Q: What chemical problem does this site pose?

A: The target, a DUF956 family protein from Paratractidigestivibacter faecalis, presents greasy side chains on its strands and on a helix near its C-terminus, with charged groups close by. A binder has to cover the first while accommodating the second. Every structure and binding effect here is a prediction, not a measurement.

Q: The target sequence is: MAQAVTAAARGARPSFNSEVELETSANCLVNGFVPKPGTLYLGERGIEFRGDSTFAQRVAWDDVELVSCDIFRGHVRTMDVHTSLGDILTLTVDDDIEALRAMAAHVGRDKVENVNEVAPAEQPSGGLMSRLRSIFG

The starting design, an 85-residue helical minibinder and the initial template, is: SIEKAKEQIRIFIRFLEELVRLMKEAGSKQYRDAEKVIEFFRALLNSKDFKFTKNIRNLLEHLAEKFFKLYEIYKKKEEERKKKQ

Backbone model:
């Protein structure tokens, strides 16, 4: 039974982070639209998102060029992680403020921006965008 | 409340279904992503342990804004097609 308990049957691979500082539920948006539910891990090496057994995204801190956040009324609604390869990892996160703090501690506050301070927007949503602009505009 | 959250998700699904119709009529393959989003939220609604977490709320707000911009584009295309008839 030890094999079943320690069972790498869970498909445990060598961890990207050997010291995990934050573990939180998240979604990663594929093609900017399609949510893949999973878990976000932030640690000494970088950012790891694990979806199902076939979907994972990993970004070392040194490869993070910018963390662009939609911060509104005390919530971090999205985090767009811009990488040195030009990719964008878009996340929605349960422990959103804690995740932002951990990222800022690793990449520096000069690499973190709030899109609402850089390009202030109208109130972006309320009541599911006013009931989708009164039932489909 | 949980019931209000479910109502918002149901309204969003109905919205995406209309958008899929518009995308198909325009000959766009973009409807496939919208269909996957519909499936995601339907599975969420059918879950025995439905929870409207901060992650899901943030996701719903973001996607609603993003898809509504697409809806405006495809609705305009529909209006243009009707003018040619």
């Amino acid at each position: 039974m030890a094999q079943a308990v320690t069972a790498a049957a869970r498909g445990a691979r060598p961890s990207f982070n050997s010291e995990v500082e934050l573990e939180t539920s998240a979604n990663c948006l594929v093609n900017g639209f399609v949510p893949k539910p999973g878990t976000l891990y932030l640690g000494e090496r970088g950012i790891e998102f694990r979806g199902d057994s076939t979907f994972a995204q990993r970004v070392a801190w040194d490869d993070v060029e910018l963390v662009s956040c939609d911060i509104f009324r005390g919530h971090v609604r999205t985090m767009d992680v811009h990488t040195s390869l030009g990719d964008i990892l878009t996340l929605t996160v349960d422990d959103d403020i804690e995740a932002l703090r951990a990222m800022a501690a690793h990449v520096g506050r000069d690499k973190v921006e709030n899109v609402n301070e850089v390009a202030p927007a109208e109130q972006p949503s309320g009541g599911l965008m006013s009931r989708l602009r009164s039932i489909f505009g | 409340s949980i019931e209000k959250a479910k109502e918002q998700i149901r309204i969003f699904i109905r919205f995406l279904e209309e958008l899929v119709r518009l995308m198909k009529e325009a000959g766009s393959k973009q409807y496939r992503d919208a269909e996957k989003v519909i499936e995601f939220f339907r599975a969420l609604l059918n879950s025995k342990d439905f929870k409207f977490t901060k992650n899901i709320r943030n996701l719903l707000e973001h996607l609603a804004e993003k898809f509504f911009k697409l809806y405006e584009i495809y609705k305009k295309k529909e209006e243009e097609r009707k003018k040619k008839q």

Tell me if the opening trial, F15M+N55S, compromises predicted binding.

A: It doesn't; it strengthens it, and this design becomes the template. In binder helix 1, methionine keeps phenylalanine's contacts with target L132 and F136. At the start of helix 3, serine gives up asparagine's hydrogen bond to target N27 but bonds to target D94, while its backbone bonds to target T92 and D94. The smaller side chain may fit this strand edge better, though either swap could be responsible.

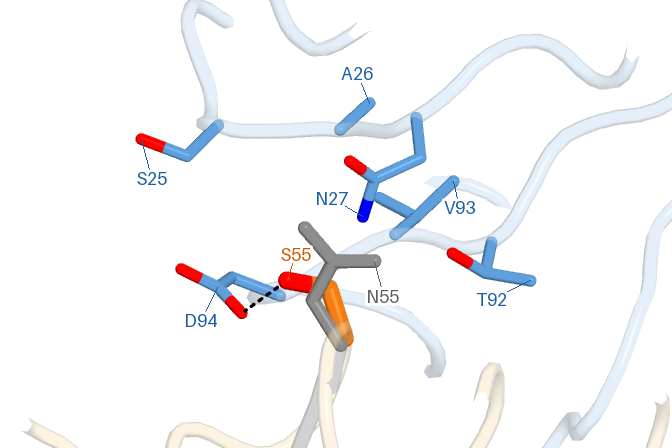
N55S beside target N27, T92, V93 and D94, with the old side chain gray, the new one orange and target residues blue. Here and below, any dashes link polar atoms that lie close in one sampled model; only those that persist from model to model count as bonds in the text.

Q: True or false: with T53H+R57H+L59M, the binder is no longer predicted to bind as well as the template.

A: False; it does about as well, and the template stays. Binder loop position 53 loses its hydrogen bond to target D94, and position 57 had little contact to lose. Methionine at 59 covers the same target residues as leucine: N27, L29, P35 and T92.

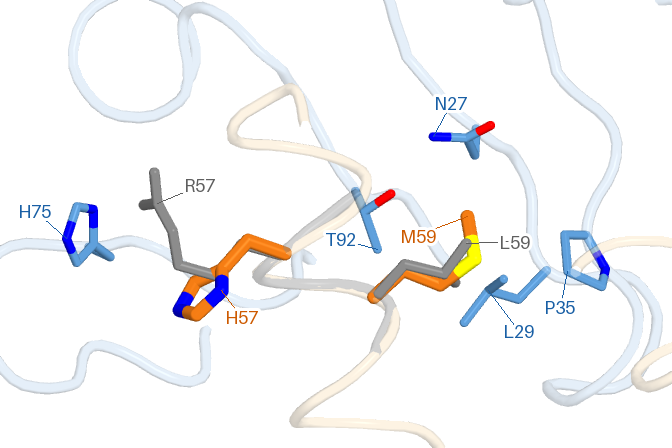
L59M and R57H with target N27, L29, P35, H75 and T92.

Q: With L63G+Y71L, is modelled binding tightened or loosened?

A: Loosened greatly, so both swaps are dropped. Binder L63, midway along helix 3, lies against target L29, F33 and P35. Glycine leaves that patch bare and may also destabilize the helix. Leucine at 71 still reaches target F136, making L63G the likelier cause.

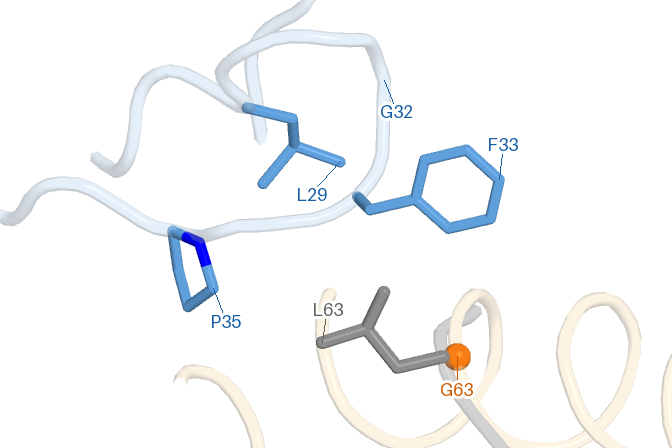
L63G with target L29, G32, F33 and P35.

Q: Is complex formation favoured or disfavoured by K54R+A64M+F68Y?

A: Favoured, in the prediction, and this is the new template. All three lie in helix 3. Arginine trades lysine's salt bridge with target D96 for a hydrogen bond to target H75, staying against target D94 and D96. Methionine reaches target M129 and L132 where alanine only grazed the helix, plausibly filling a gap. Tyrosine keeps phenylalanine's contacts except target I135. The credit can't be divided.

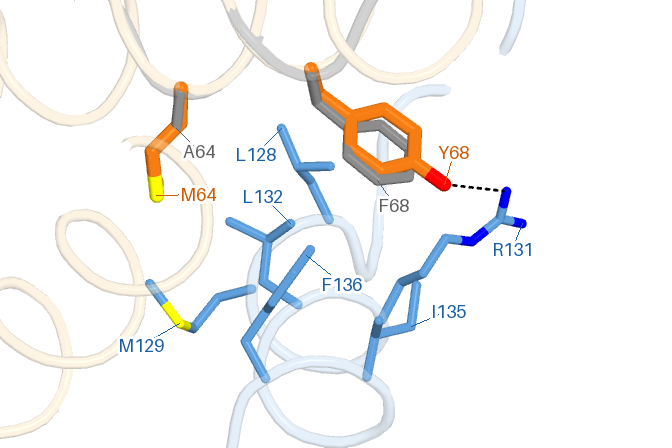
F68Y and A64M with target L128, M129, R131, L132 and I135.

Q: I'm curious whether Q8D+I56L+L63N leaves the target bound more firmly than the template does.

A: No, less firmly, as computed, so it is set aside. Binder D8 gains a salt bridge with target R133, and position 56 remains marginal. Asparagine at 63 bonds to the backbone of target F33 but gives up leucine's nonpolar packing, probably a poor exchange.

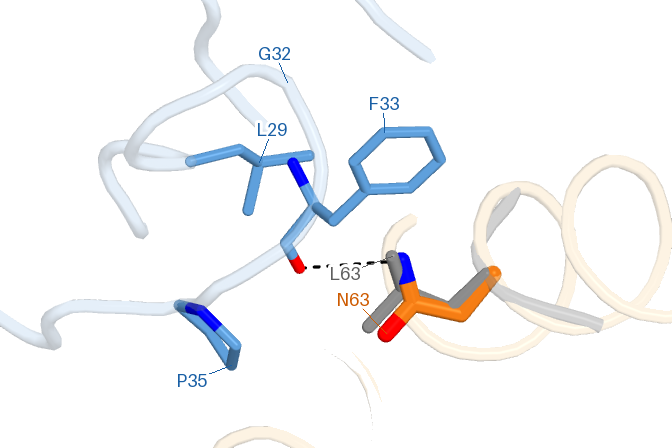
L63N with target L29, G32, F33 and P35.

Q: Tell me if K4E+I11V compromises predicted binding.

A: No, it is essentially intact, and the template stands. In helix 1, valine reaches target M129, L132 and R133 just as isoleucine does. Binder E4 only brushes target R133.

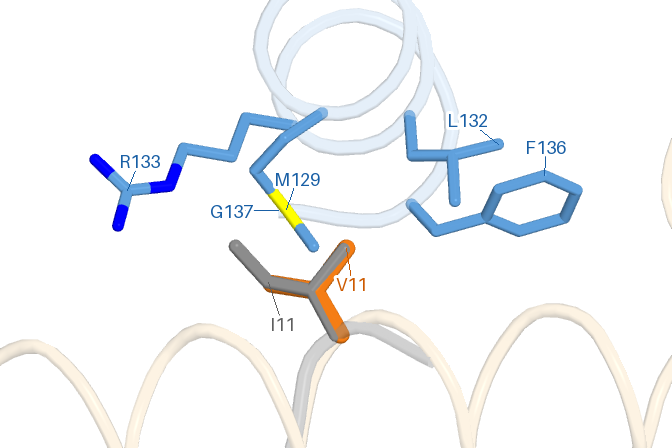
I11V with target M129, L132, R133 and F136.

Q: True or false: with I11W+R14F+Y71V, the binder is expected to bind less well than the template.

A: True, and the swaps are discarded. Binder R14 rests on target F136 and hydrogen-bonds to its backbone; phenylalanine does neither. Tryptophan at 11 keeps the same partners, and valine at 71 touches target I135 as well as F136. Losing the arginine is the visible cost, though tryptophan's bulk may matter too.

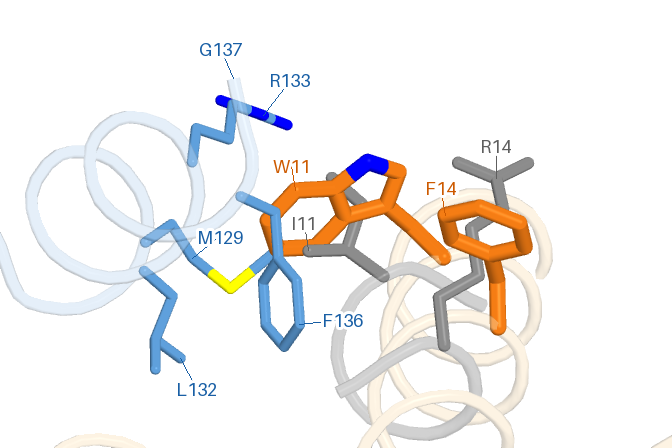
I11W and R14F with target M129, L132, R133 and F136.

Q: With T53P+L63N, is modelled binding tightened or loosened?

A: Loosened, by the look of it, so the template stays. Proline touches target D94 without threonine's hydrogen bond, and binder N63 again swaps packing for a bond to the backbone of target F33. Since losing the threonine's bond was tolerated earlier, suspicion falls on position 63.

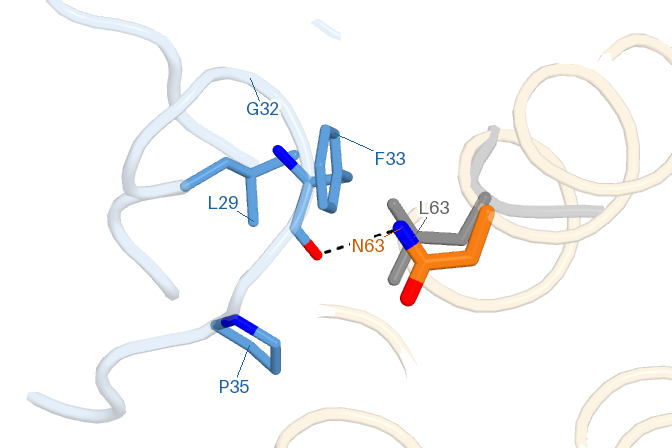
L63N with target L29, G32, F33 and P35.

Q: Is complex formation favoured or disfavoured by E18M+K36R+L59Q?

A: Disfavoured, in the model, and nothing carries forward. Each new residue keeps its partners: binder M18 meets target F136, binder R36 meets target V34, and binder Q59 meets target N27, L29, P35 and T92. Those contacts don't explain the drop, but burying a polar amide where leucine or methionine fits could be costly.

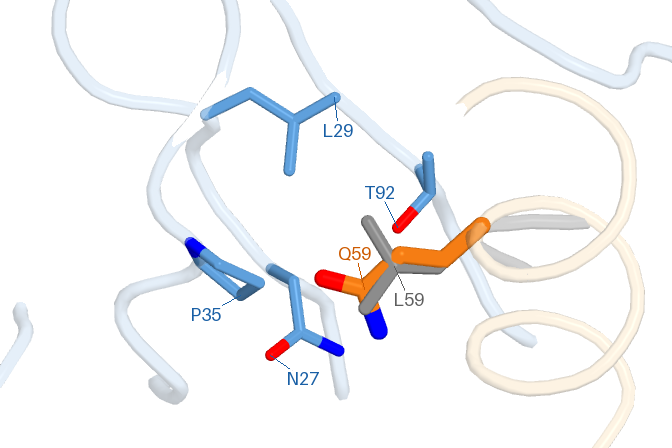
L59Q with target N27, L29, P35 and T92.

Q: Does K4E+Q8D leave the target bound more firmly than the template does?

A: No, about as firmly in the prediction, so the template is unchanged. Binder E4 makes no lasting contact. Binder D8 stays on target M129 and adds the salt bridge to target R133, with no evident benefit. This suggests Q8D was not what hurt Q8D+I56L+L63N.

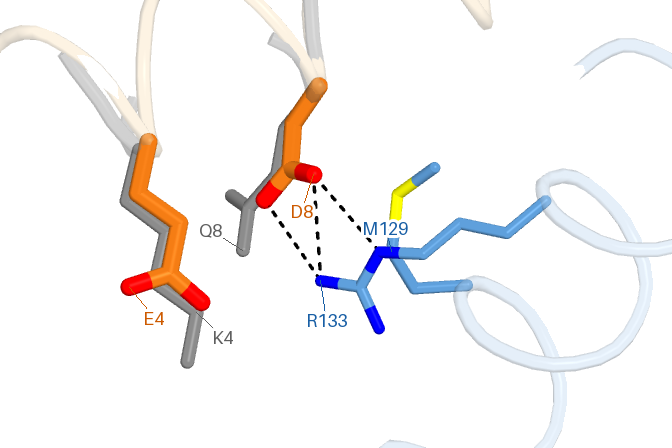
Q8D and K4E with target M129 and R133.

Q: Tell me if L59F+K66M compromises predicted binding.

A: Yes, severely, and both are dropped. Phenylalanine keeps target L29, P35 and T92 but loses target N27; its rigid ring may be too bulky here. Methionine at 66 stays on target F33 but cannot make lysine's hydrogen bond to the backbone of target G32. Either could contribute.

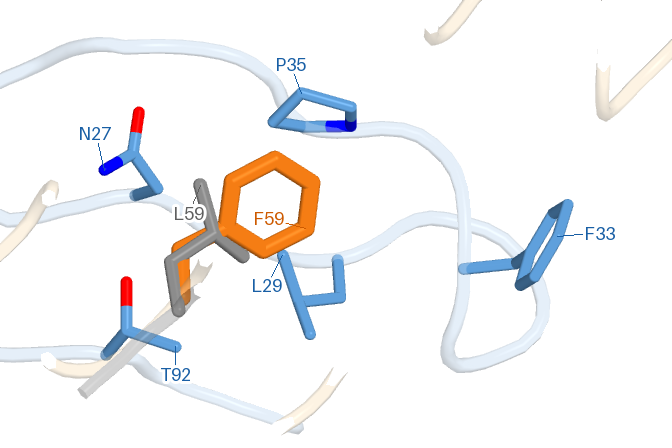
L59F with target N27, L29, F33, P35 and T92.

Q: True or false: with E65Y+Y71W, the binder is no longer predicted to bind as well as the template.

A: False; it does roughly as well, and the template remains. Binder E65 pairs with target R77 and touches target L128, but also sits near the like-charged target D70. Tyrosine moves to target P124, shedding attraction and repulsion together, which may cancel. Tryptophan at 71 adds target I135 to its contact with target F136.

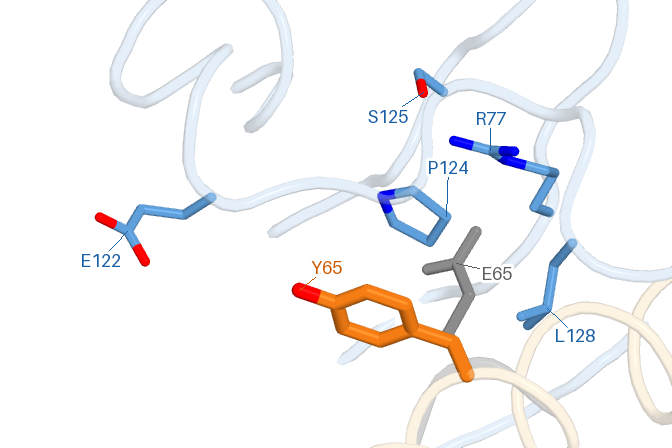
E65Y with target R77, P124 and L128.

Q: With T53R+R54W, is modelled binding tightened or loosened?

A: Seemingly neither, so the template stays. Tryptophan at 54 keeps only its packing against target H75, while arginine at 53 forms a salt bridge with target D94. Moving the positive charge one position along may compensate.

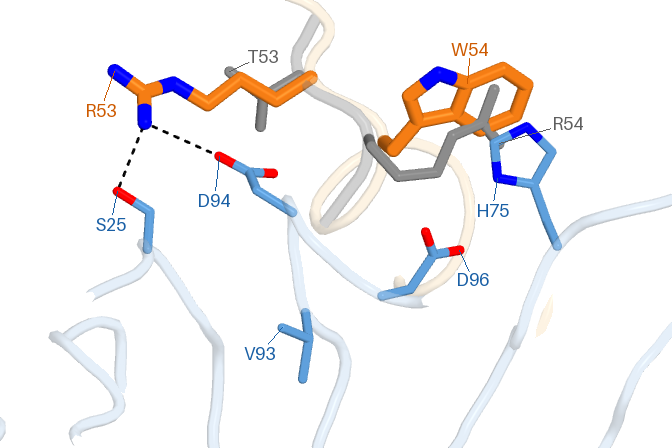
R54W and T53R with target H75, D94 and D96.

Q: Is complex formation favoured or disfavoured by R14E+F40A?

A: Strongly disfavoured, as computed, and the pair is rejected. Binder F40, in helix 2, covers target P35 and P37, whereas alanine reaches only the former. Glutamate at 14 loses the hydrogen bond to the backbone of target F136. Both losses are plausible causes.

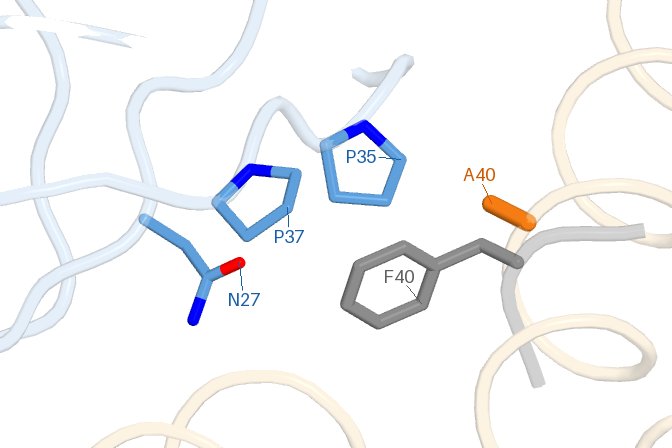
F40A with target N27, P35 and P37.

Q: I'm curious whether R10E+F67L leaves the target bound more firmly than the template does.

A: Yes, more firmly in the prediction, and it becomes the template. Binder position 10 has no stable target contact either way, and leucine at 67 rests on target F33 as phenylalanine did. Binder Q30 and D33 now reach that ring too, so the smaller side chain may let helix 2 settle closer. An indirect effect of R10E remains possible.

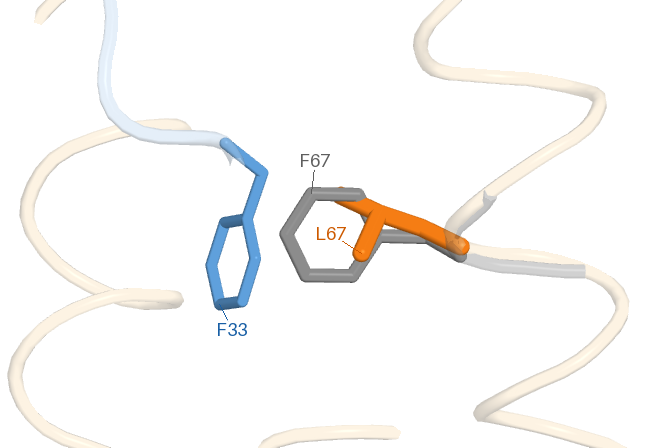
F67L with target F33.

Q: Tell me if V37Y+L67F compromises predicted binding.

A: Yes, heavily, so the template holds. Binder V37, in helix 2, sits against target F33 and V34; tyrosine meets target P35 instead. The restored phenylalanine at 67 no longer holds contact with target F33. Earlier templates accommodated that phenylalanine, so crowding by tyrosine probably adds to the damage.

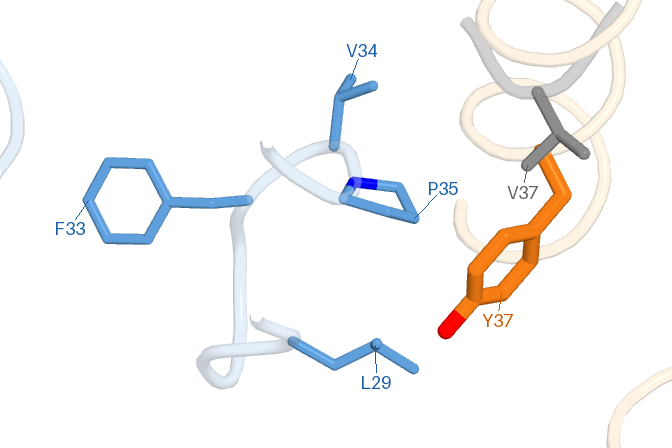
V37Y with target L29, F33, V34 and P35.

Q: True or false: with I11A+F40Y+R54E, the binder is expected to bind less well than the template.

A: True, and none is kept. Alanine at 11 only skims the target helix that isoleucine packs against. Glutamate at 54 hydrogen-bonds to target H75 but brings negative charge near target D96. These likely outweigh the new hydrogen bond from binder Y40 to target N27.

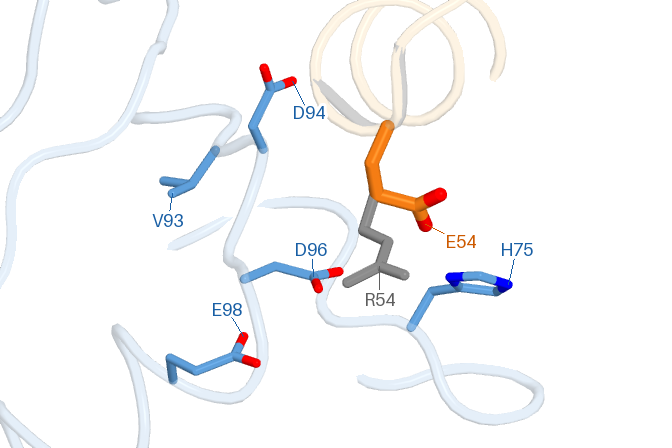
R54E with target H75, D94 and D96.

Q: With Q8H+E61L+Y68D, is modelled binding tightened or loosened?

A: Loosened, and the swaps are dropped. Binder position 61 loses its salt bridge with target R77. Aspartate at 68 leaves target R131 and L132 for target G127 and M129, and bonds to the backbone of target L128. Binder H8 and L61 now both touch target F136, suggesting that the target helix repositions, perhaps because a charge replaces the aromatic ring.

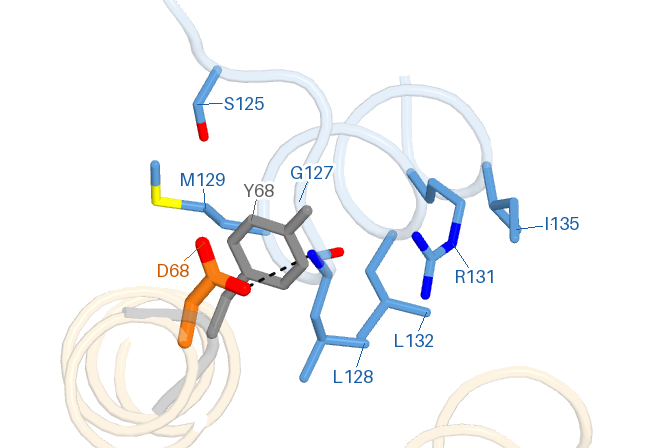
Y68D with target G127, L128, M129, R131 and L132.

Q: Which design comes out best overall?

A: The one carrying R10E+F15M+K54R+N55S+A64M+F67L+F68Y. It is predicted to bind far better than the start, with a confidently modelled interface.

Its sequence is: SIEKAKEQIEIFIRMLEELVRLMKEAGSKQYRDAEKVIEFFRALLNSKDFKFTRSIRNLLEHLMEKLYKLYEIYKKKEEERKKKQ

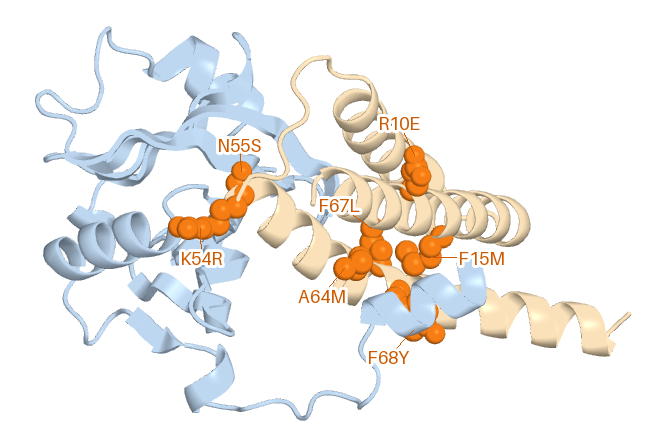
The final complex, with the target pale blue, the binder pale orange and side chains that differ from the start as orange spheres.

Q: What does this target want from a binder?

A: The predictions favour well-fitted nonpolar side chains on two patches, though combined swaps make each assignment an inference. Around target F33 and P35, they favour binder leucine or methionine at 59, leucine at 63 and 67, valine at 37 and phenylalanine at 40. Along the target helix from L128 to F136, they favour binder isoleucine or valine at 11, methionine at 15 and 64, and aromatic rings at 68 and 71, with arginine at 14 bonding to the target backbone.

At the polar edge, they favour binder serine at 55, a positive charge at 53 or 54 near target D94 and D96, and glutamate at 61 facing target R77. They argue against cavities at binder positions 11, 40 and 63, polar groups at 59 and 63, large rings at 37 and 59, and negative charge at 14, 54 and 68.